The surface this binder covers is a largely hydrophobic patch of strands, loops and a flanking helix, with polar and charged residues along its rim. It belongs to a bacterial 6-phosphogluconate dehydrogenase NADP-binding domain-containing protein.

The target sequence is: MARKIGFIGLGMMGAPMSKNLLKAGFALTVWNRTASKMEELVALGAKAGKNPAEVASESEVVITMLAGPSDVEQVVLGEGGVYKGLKPSSTLIDMSTISPEVSRRIASHLEKLGSNMLDAPVSGSVGAAASAALTIQVGLFL

The starting design, a 70-residue minibinder, is: QLTLYRPFGLGAPTNLASFVRDVLAAQDLARRDSRAVSERTVDGVRVRSTYDVRREDGRRVAIVTVDRLD

All structures and binding effects described here are computed predictions, not measurements. Each trial makes mutations in the binder and is compared with the parent sequence, the best design up to that point.

What would you expect from Gln1→Met + Leu16→Phe + Gln27→His + Asp28→Leu? Gln1, on the binder's first strand, only grazes the target. On its helix, Leu16 rests against target Met17, Leu21 and Met95, Gln27 hydrogen-bonds to target Thr91 and the backbones of Glu60 and Thr91, and Asp28 pairs with target Arg3.

Expect weaker binding. Phe16 adds target Phe7 and Ile63, but the binder shifts, His27 loses the backbone bonds and Leu28 gives up the salt bridge. The polar losses may outweigh the extra packing.

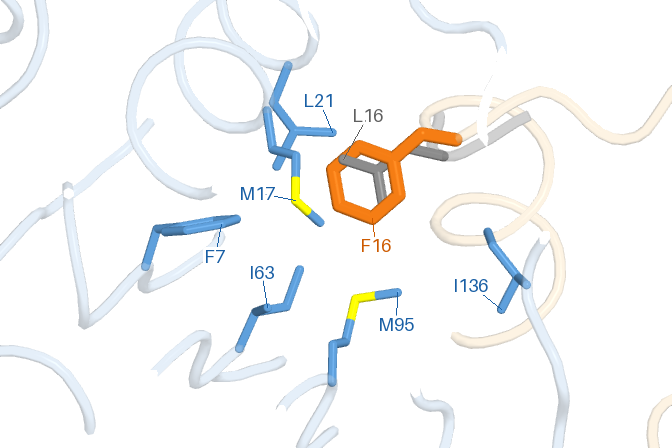
Leu16→Phe near target Phe7, Met17, Leu21 and Met95, with the old side chain gray, the new one orange and target residues blue. Only one of the repeated predictions is pictured each time, with dashes for its possible hydrogen bonds; the text follows the consensus of the predictions, so the two can differ.

Would you keep or drop Thr3→Leu + Ser34→Ala? Thr3, on the first strand, lies against target Leu140, while Ser34 sits in a loop without a lasting contact.

Keep it; predicted binding improves, and this becomes the parent sequence. Leu3 settles on target Leu118, which also trades binder Val23 for Phe19 as a partner. Ala34 remains uninvolved, so a better hydrophobic cluster is the likely cause, though neither mutation is tested alone.

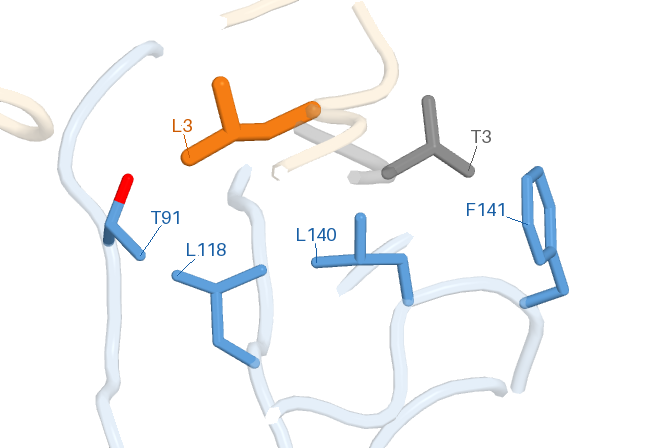
Thr3→Leu with target Thr91, Leu118, Leu140 and Phe141.

Does Thr14→Phe + Ala62→Leu leave binding unchanged? Loop residue Thr14 brushes target Leu134 and Ile136, and Ala62, on the fourth strand, has no regular target partner.

No, predicted binding goes down. Neither larger side chain finds a stable contact, and the binder shifts. The contacts offer no clear explanation.

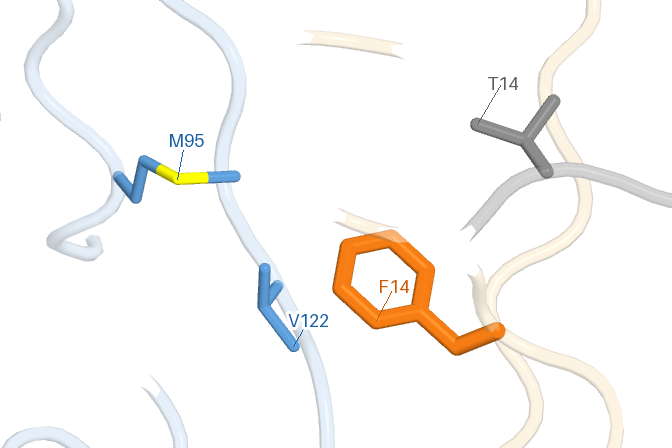
Thr14→Phe near target Met95 and Val122, with the old binder laid onto the new pose.

Does Asn15→Leu + Phe19→Val + Arg21→Met + Gln27→Asn improve recognition of the target? Loop residue Asn15 skims the surface, whereas helix residue Phe19 spans target Ile93, Met95, Leu118, Ala120, Ile136 and Val138. Arg21 bonds to the backbone of target Ala24 and leans on Phe26, and Gln27 holds its rim hydrogen bonds.

No, predicted recognition worsens greatly. Leu15 still skims, Val19 reaches only target Ile136, and Met21 and Asn27 lose the backbone bonds. Thinner packing and fewer polar anchors probably share the blame.

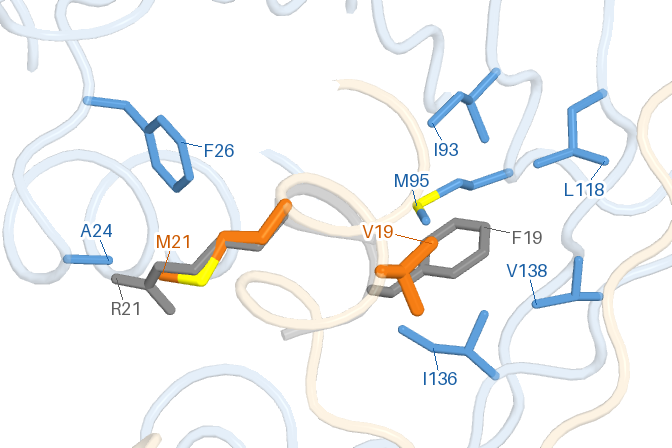
Phe19→Val + Arg21→Met with target Ala24, Phe26, Ile93, Met95 and Ile136.

How does Asn15→Asp + Arg21→Asp + Gln27→Met + Arg31→Asp affect affinity? Arg21 and Gln27 bond to the target backbone, while Asn15 lightly touches target Ala132 and Ile136, and helix residue Arg31 grazes target Ser89.

Predicted affinity decreases. Asp15 meets target Ala132, but Asp21 and Asp31 contribute little contact. Met27 fits against target Val61, Ser90 and Thr91 without glutamine's hydrogen bonds. The missing bonds, or the added negative charge, could be responsible.

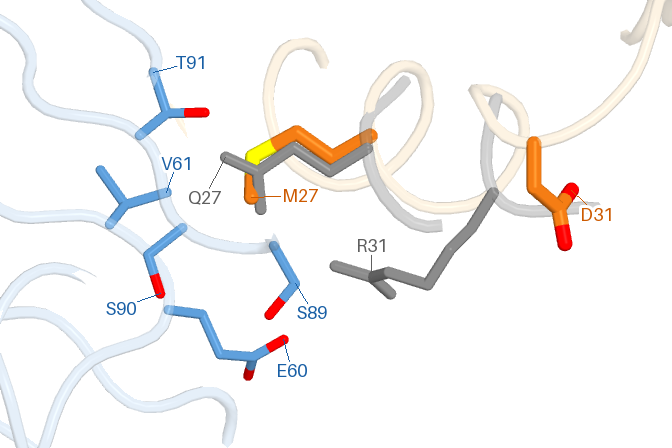
Gln27→Met + Arg31→Asp with target Glu60, Val61, Ser89, Ser90 and Thr91.

What would you expect from Leu3→Thr + Val20→Phe? Leu3 touches target Leu118, and helix residue Val20 nestles against target Ile5 and Phe26.

Expect much weaker binding. Phe20 reaches widely, including to target Val61, Ile63 and Ile93, but the binder moves and its residues 3 to 5 lose their packing. The ring may pry the binder out of position, although undoing Leu3 could also matter.

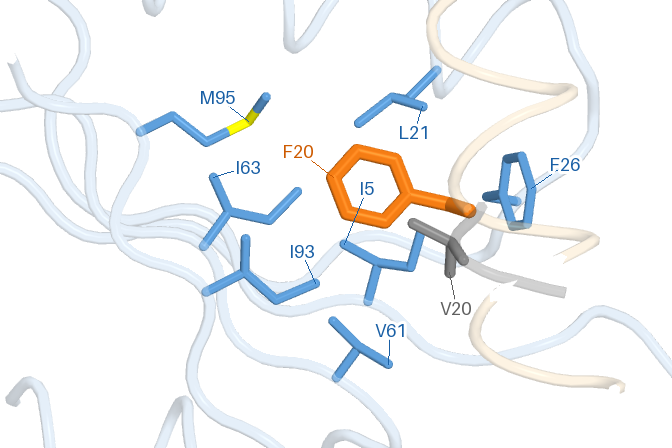
Val20→Phe among target Ile5, Leu21, Phe26, Val61, Ile63 and Ile93.

Would you keep or drop Asn15→Lys + Leu16→His + Val20→Glu + Gln27→Arg? Asn15 is peripheral, Leu16 and Val20 cover the patch around target Leu21 and Ile5, and Gln27 bonds at the rim.

Drop it; predicted binding suffers badly. No reliable arrangement of the complex emerges, so the new contacts are unknown. Burying histidine and charged glutamate against nonpolar residues is plausibly costly.

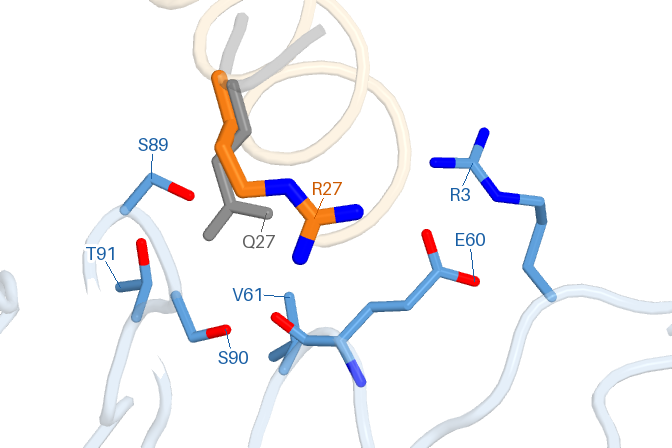
Gln27→Arg near target Glu60, Ser90 and Thr91, with the variant laid onto the parent's pose.

Does Thr14→Ile + Asn15→Thr + Leu29→Ala + Arg35→Gly leave binding unchanged? The first two residues brush the target loop around Ile136. Leu29 on the helix and Arg35 in a loop have no persistent target contacts.

No, predicted binding goes up, and all four mutations enter the parent sequence. Their own contacts hardly change, but binder Arg59 now rests against target Glu111. The benefit may be indirect, and no single mutation can claim it.

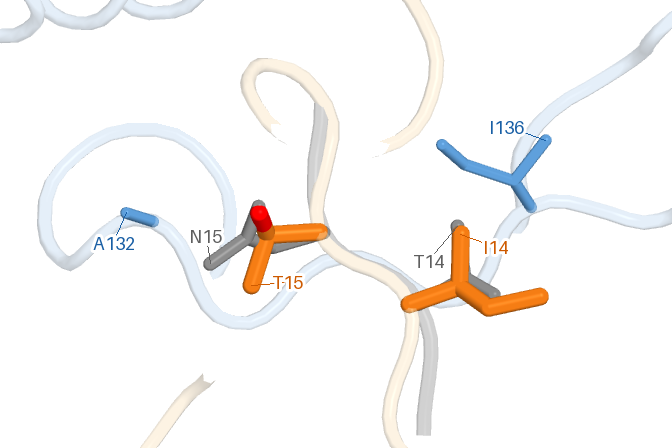
Thr14→Ile + Asn15→Thr beside target Ala132 and Ile136.

Does Arg21→Ile + Leu24→Gln improve recognition? Arg21 engages target Ala24 and Phe26, and helix residue Leu24 sits among target Arg3, Ile5, Phe26, Glu60 and Val61.

No, modelled recognition is far worse. Gln24 bonds to target Glu60 but leaves Ile5 and Phe26, and Ile21 scarcely reaches the surface. The binder shifts, losing its Asp28 salt bridge and a Gln27 bond to the target backbone. The new hydrogen bond seems poor compensation.

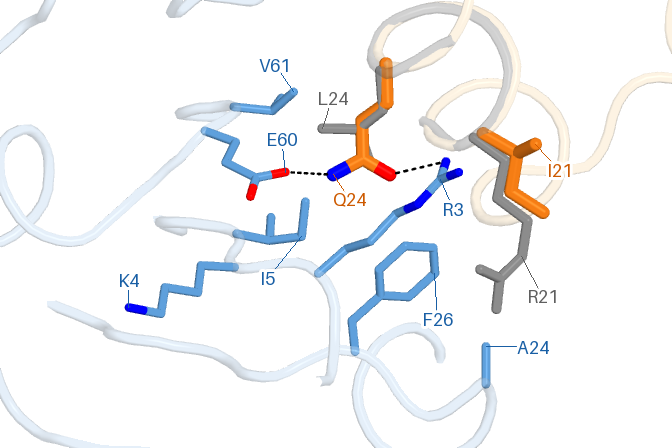
Arg21→Ile + Leu24→Gln with target Arg3, Ile5, Ala24, Phe26 and Glu60.

What does Arg6→Val + Phe19→Leu do to affinity? Arg6, on the first strand, grazes target Leu140, and Phe19 spreads over the patch that includes target Ile93 and Val138.

There is no discernible effect on predicted affinity, so the parent sequence stays. Leu19 retains only target Ile93, while Val6 takes over from binder Tyr5 on target Val138. Leucine may be hydrophobic enough here, or Val6 may offset a loss.

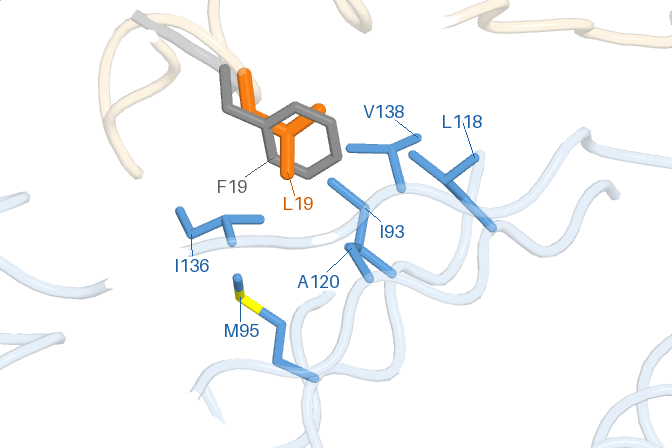
Phe19→Leu among target Ile93, Met95, Leu118, Ile136 and Val138.

What would you expect from Gln1→Tyr + Ala17→Gly? Gln1 now lies against target Ser89, and helix residue Ala17 lightly touches target Leu21, Ala24 and Phe26.

Expect weaker binding. Tyr1 gains hydrogen bonds to target Thr91 and Asn116, but binder Arg59 loses its packing against target Glu111. Flexible glycine may also destabilize the helix, a cost that contacts would not show.

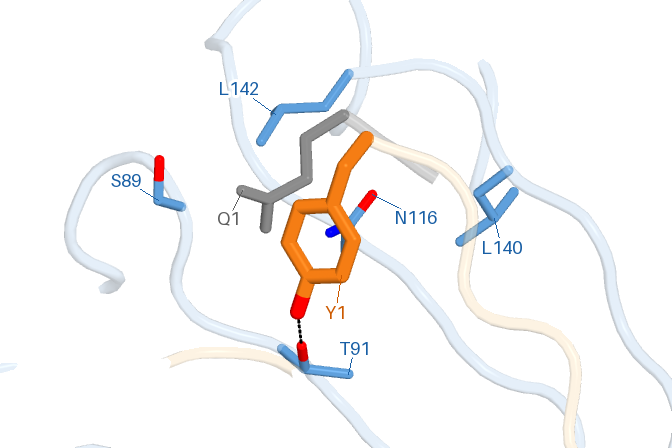
Gln1→Tyr near target Ser89, Thr91 and Asn116, with the old binder laid onto the new pose.

Would you keep or drop Arg6→Ala + Leu16→Gly + Arg21→Val + Gln27→Arg? Arg6 makes a glancing contact, Leu16 covers target Met17, Leu21, Met95 and Ile136, and Arg21 and Gln27 grip the target backbone.

Drop it; predicted binding falls sharply. The binder docks differently, with Gly16 making little contact and Val21 none that lasts. Arg27 reaches target Thr91 and Leu118 but lacks the backbone bonds. Removing several helix anchors together probably unseats it.

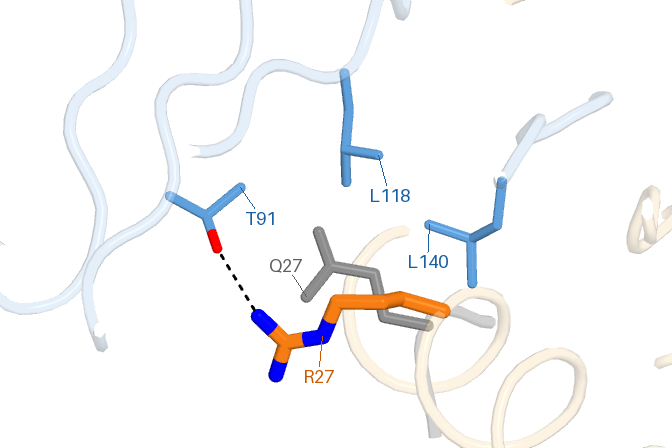
Gln27→Arg near target Thr91, Leu118 and Leu140, with the old binder laid onto the new pose.

Does Gln1→Ile + Ile14→Lys + Leu16→Met + Gln27→Glu leave binding unchanged? Gln1 meets target Ser89, Ile14 skims target Leu134 and Ile136, Leu16 occupies its hydrophobic site, and Gln27 bonds to target Glu60 and Thr91.

No, predicted binding drops steeply. Ile1 and Lys14 gain hydrogen bonds and Met16 keeps most of the packing, but Glu27 loses the backbone bonds. Glutamate lacks glutamine's donor group and brings negative charge near target Glu60, making it a plausible but unproven cause.

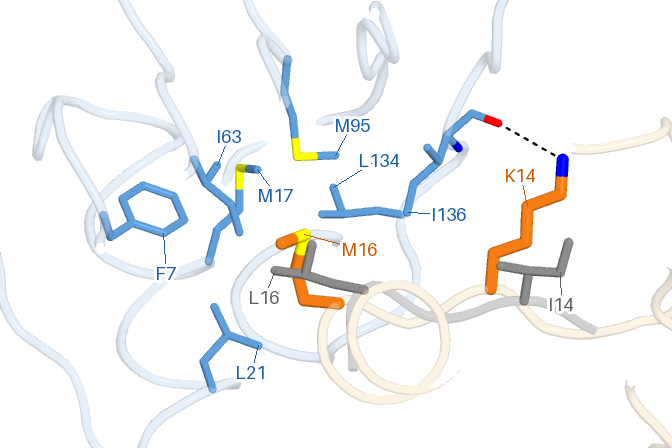
Ile14→Lys + Leu16→Met with target Met17, Leu21, Met95, Leu134 and Ile136.

Does Leu4→Met + Thr15→Met + Phe19→Tyr + Val23→Ser improve recognition? Strand residue Leu4 touches target Phe141, Thr15 is peripheral, Phe19 covers the central patch, and helix residue Val23 meets target Thr91 and Ile93.

No, predicted recognition is much poorer, and the binder cannot be placed with confidence. The new hydroxyls at positions 19 and 23 may be hard to bury on such an oily surface.

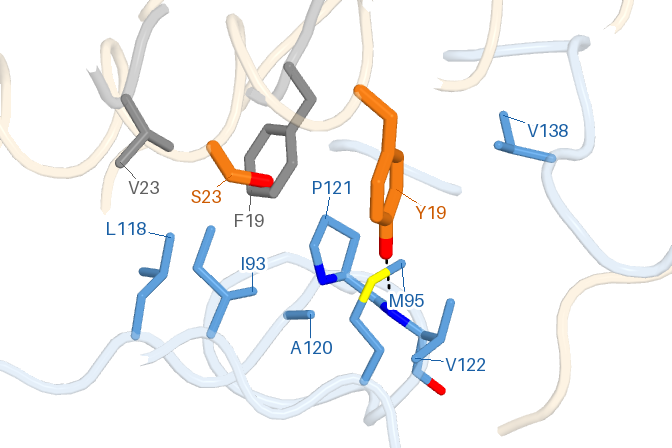
Phe19→Tyr + Val23→Ser with target Ile93, Met95, Leu118 and Ala120.

How does Tyr5→Phe + Leu16→Met + Ala17→Asp + Phe19→Leu affect affinity? Strand residue Tyr5 leans on target Val138, Leu16 and Phe19 share target Met95 and Ile136, and Ala17 sits at the edge near target Ala24.

Predicted affinity is about the same, and the parent sequence stays. Phe5 meets target Leu118, Met16 holds target Met17, Leu21 and Met95, and Leu19 holds target Ile93 and Val138. Asp17 remains marginal. Preserving hydrophobic character appears sufficient here.

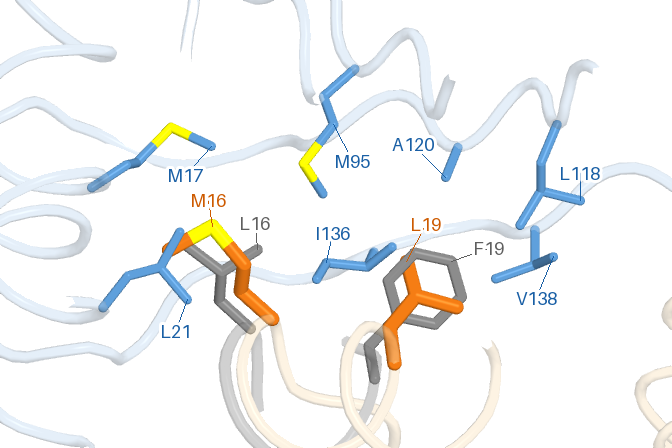
Leu16→Met + Phe19→Leu with target Met17, Leu21, Met95 and Val138.

What would you expect from Leu16→Lys + Arg59→Lys? Leu16 lies among target Met17, Leu21, Met95 and Ile136, and Arg59, on the fourth strand, forms a salt bridge with target Glu111.

Expect far weaker binding. Lys59 preserves the bridge, while Lys16 stretches to the backbone of target Ser123 and Gly124. The binder shifts, and its Leu4 and Tyr5 lose their packing. A charge in the hydrophobic site is the likelier cause.

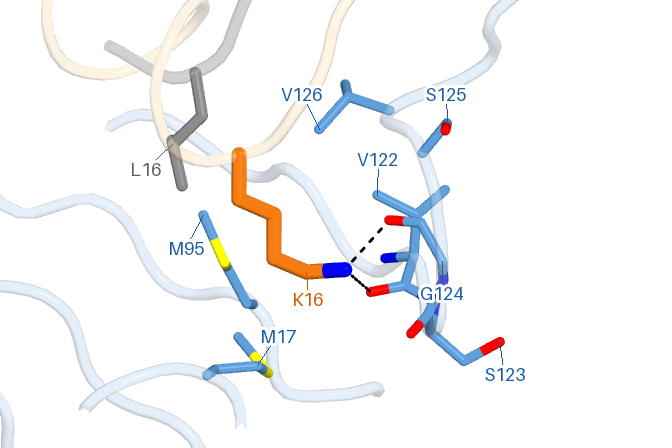
Leu16→Lys with target Met17, Met95, Ser123 and Gly124.

The best design overall comes from the eighth trial and carries Thr3→Leu + Thr14→Ile + Asn15→Thr + Leu29→Ala + Ser34→Ala + Arg35→Gly. It is predicted to bind far better than the start, with a confidently modelled interface.

Its sequence is: QLLLYRPFGLGAPITLASFVRDVLAAQDAARRDAGAVSERTVDGVRVRSTYDVRREDGRRVAIVTVDRLD

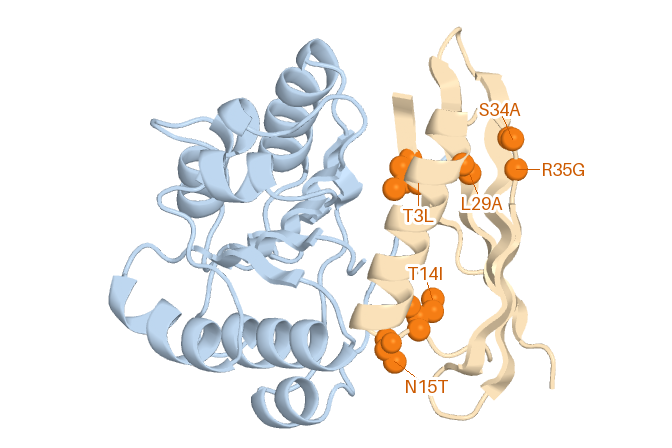
The final complex, with the target pale blue, the binder pale orange and side chains that differ from the start as orange spheres.

For this target, the predictions favor a helix with a hydrophobic face at binder positions 16, 19, 20, 23 and 24. Leucine or methionine suits 16, and phenylalanine or leucine suits 19, with valines at 20 and 23 and leucine at 24. On the first strand, Leu3, Leu4 and Tyr5 extend that face toward target Leu118, Phe141 and Val138.

At the rim, they favor binder Arg21 and Gln27 for hydrogen bonds to the target backbone, and Asp28 and Arg59 for salt bridges with target Arg3 and Glu111. Although the mutations come in groups, the pattern argues against polar or charged residues on the hydrophobic face, much smaller ones at 16 or 19, a bulky ring at 20, and replacing Gln27. Extra contacts are predicted to be a poor trade when they displace these anchors.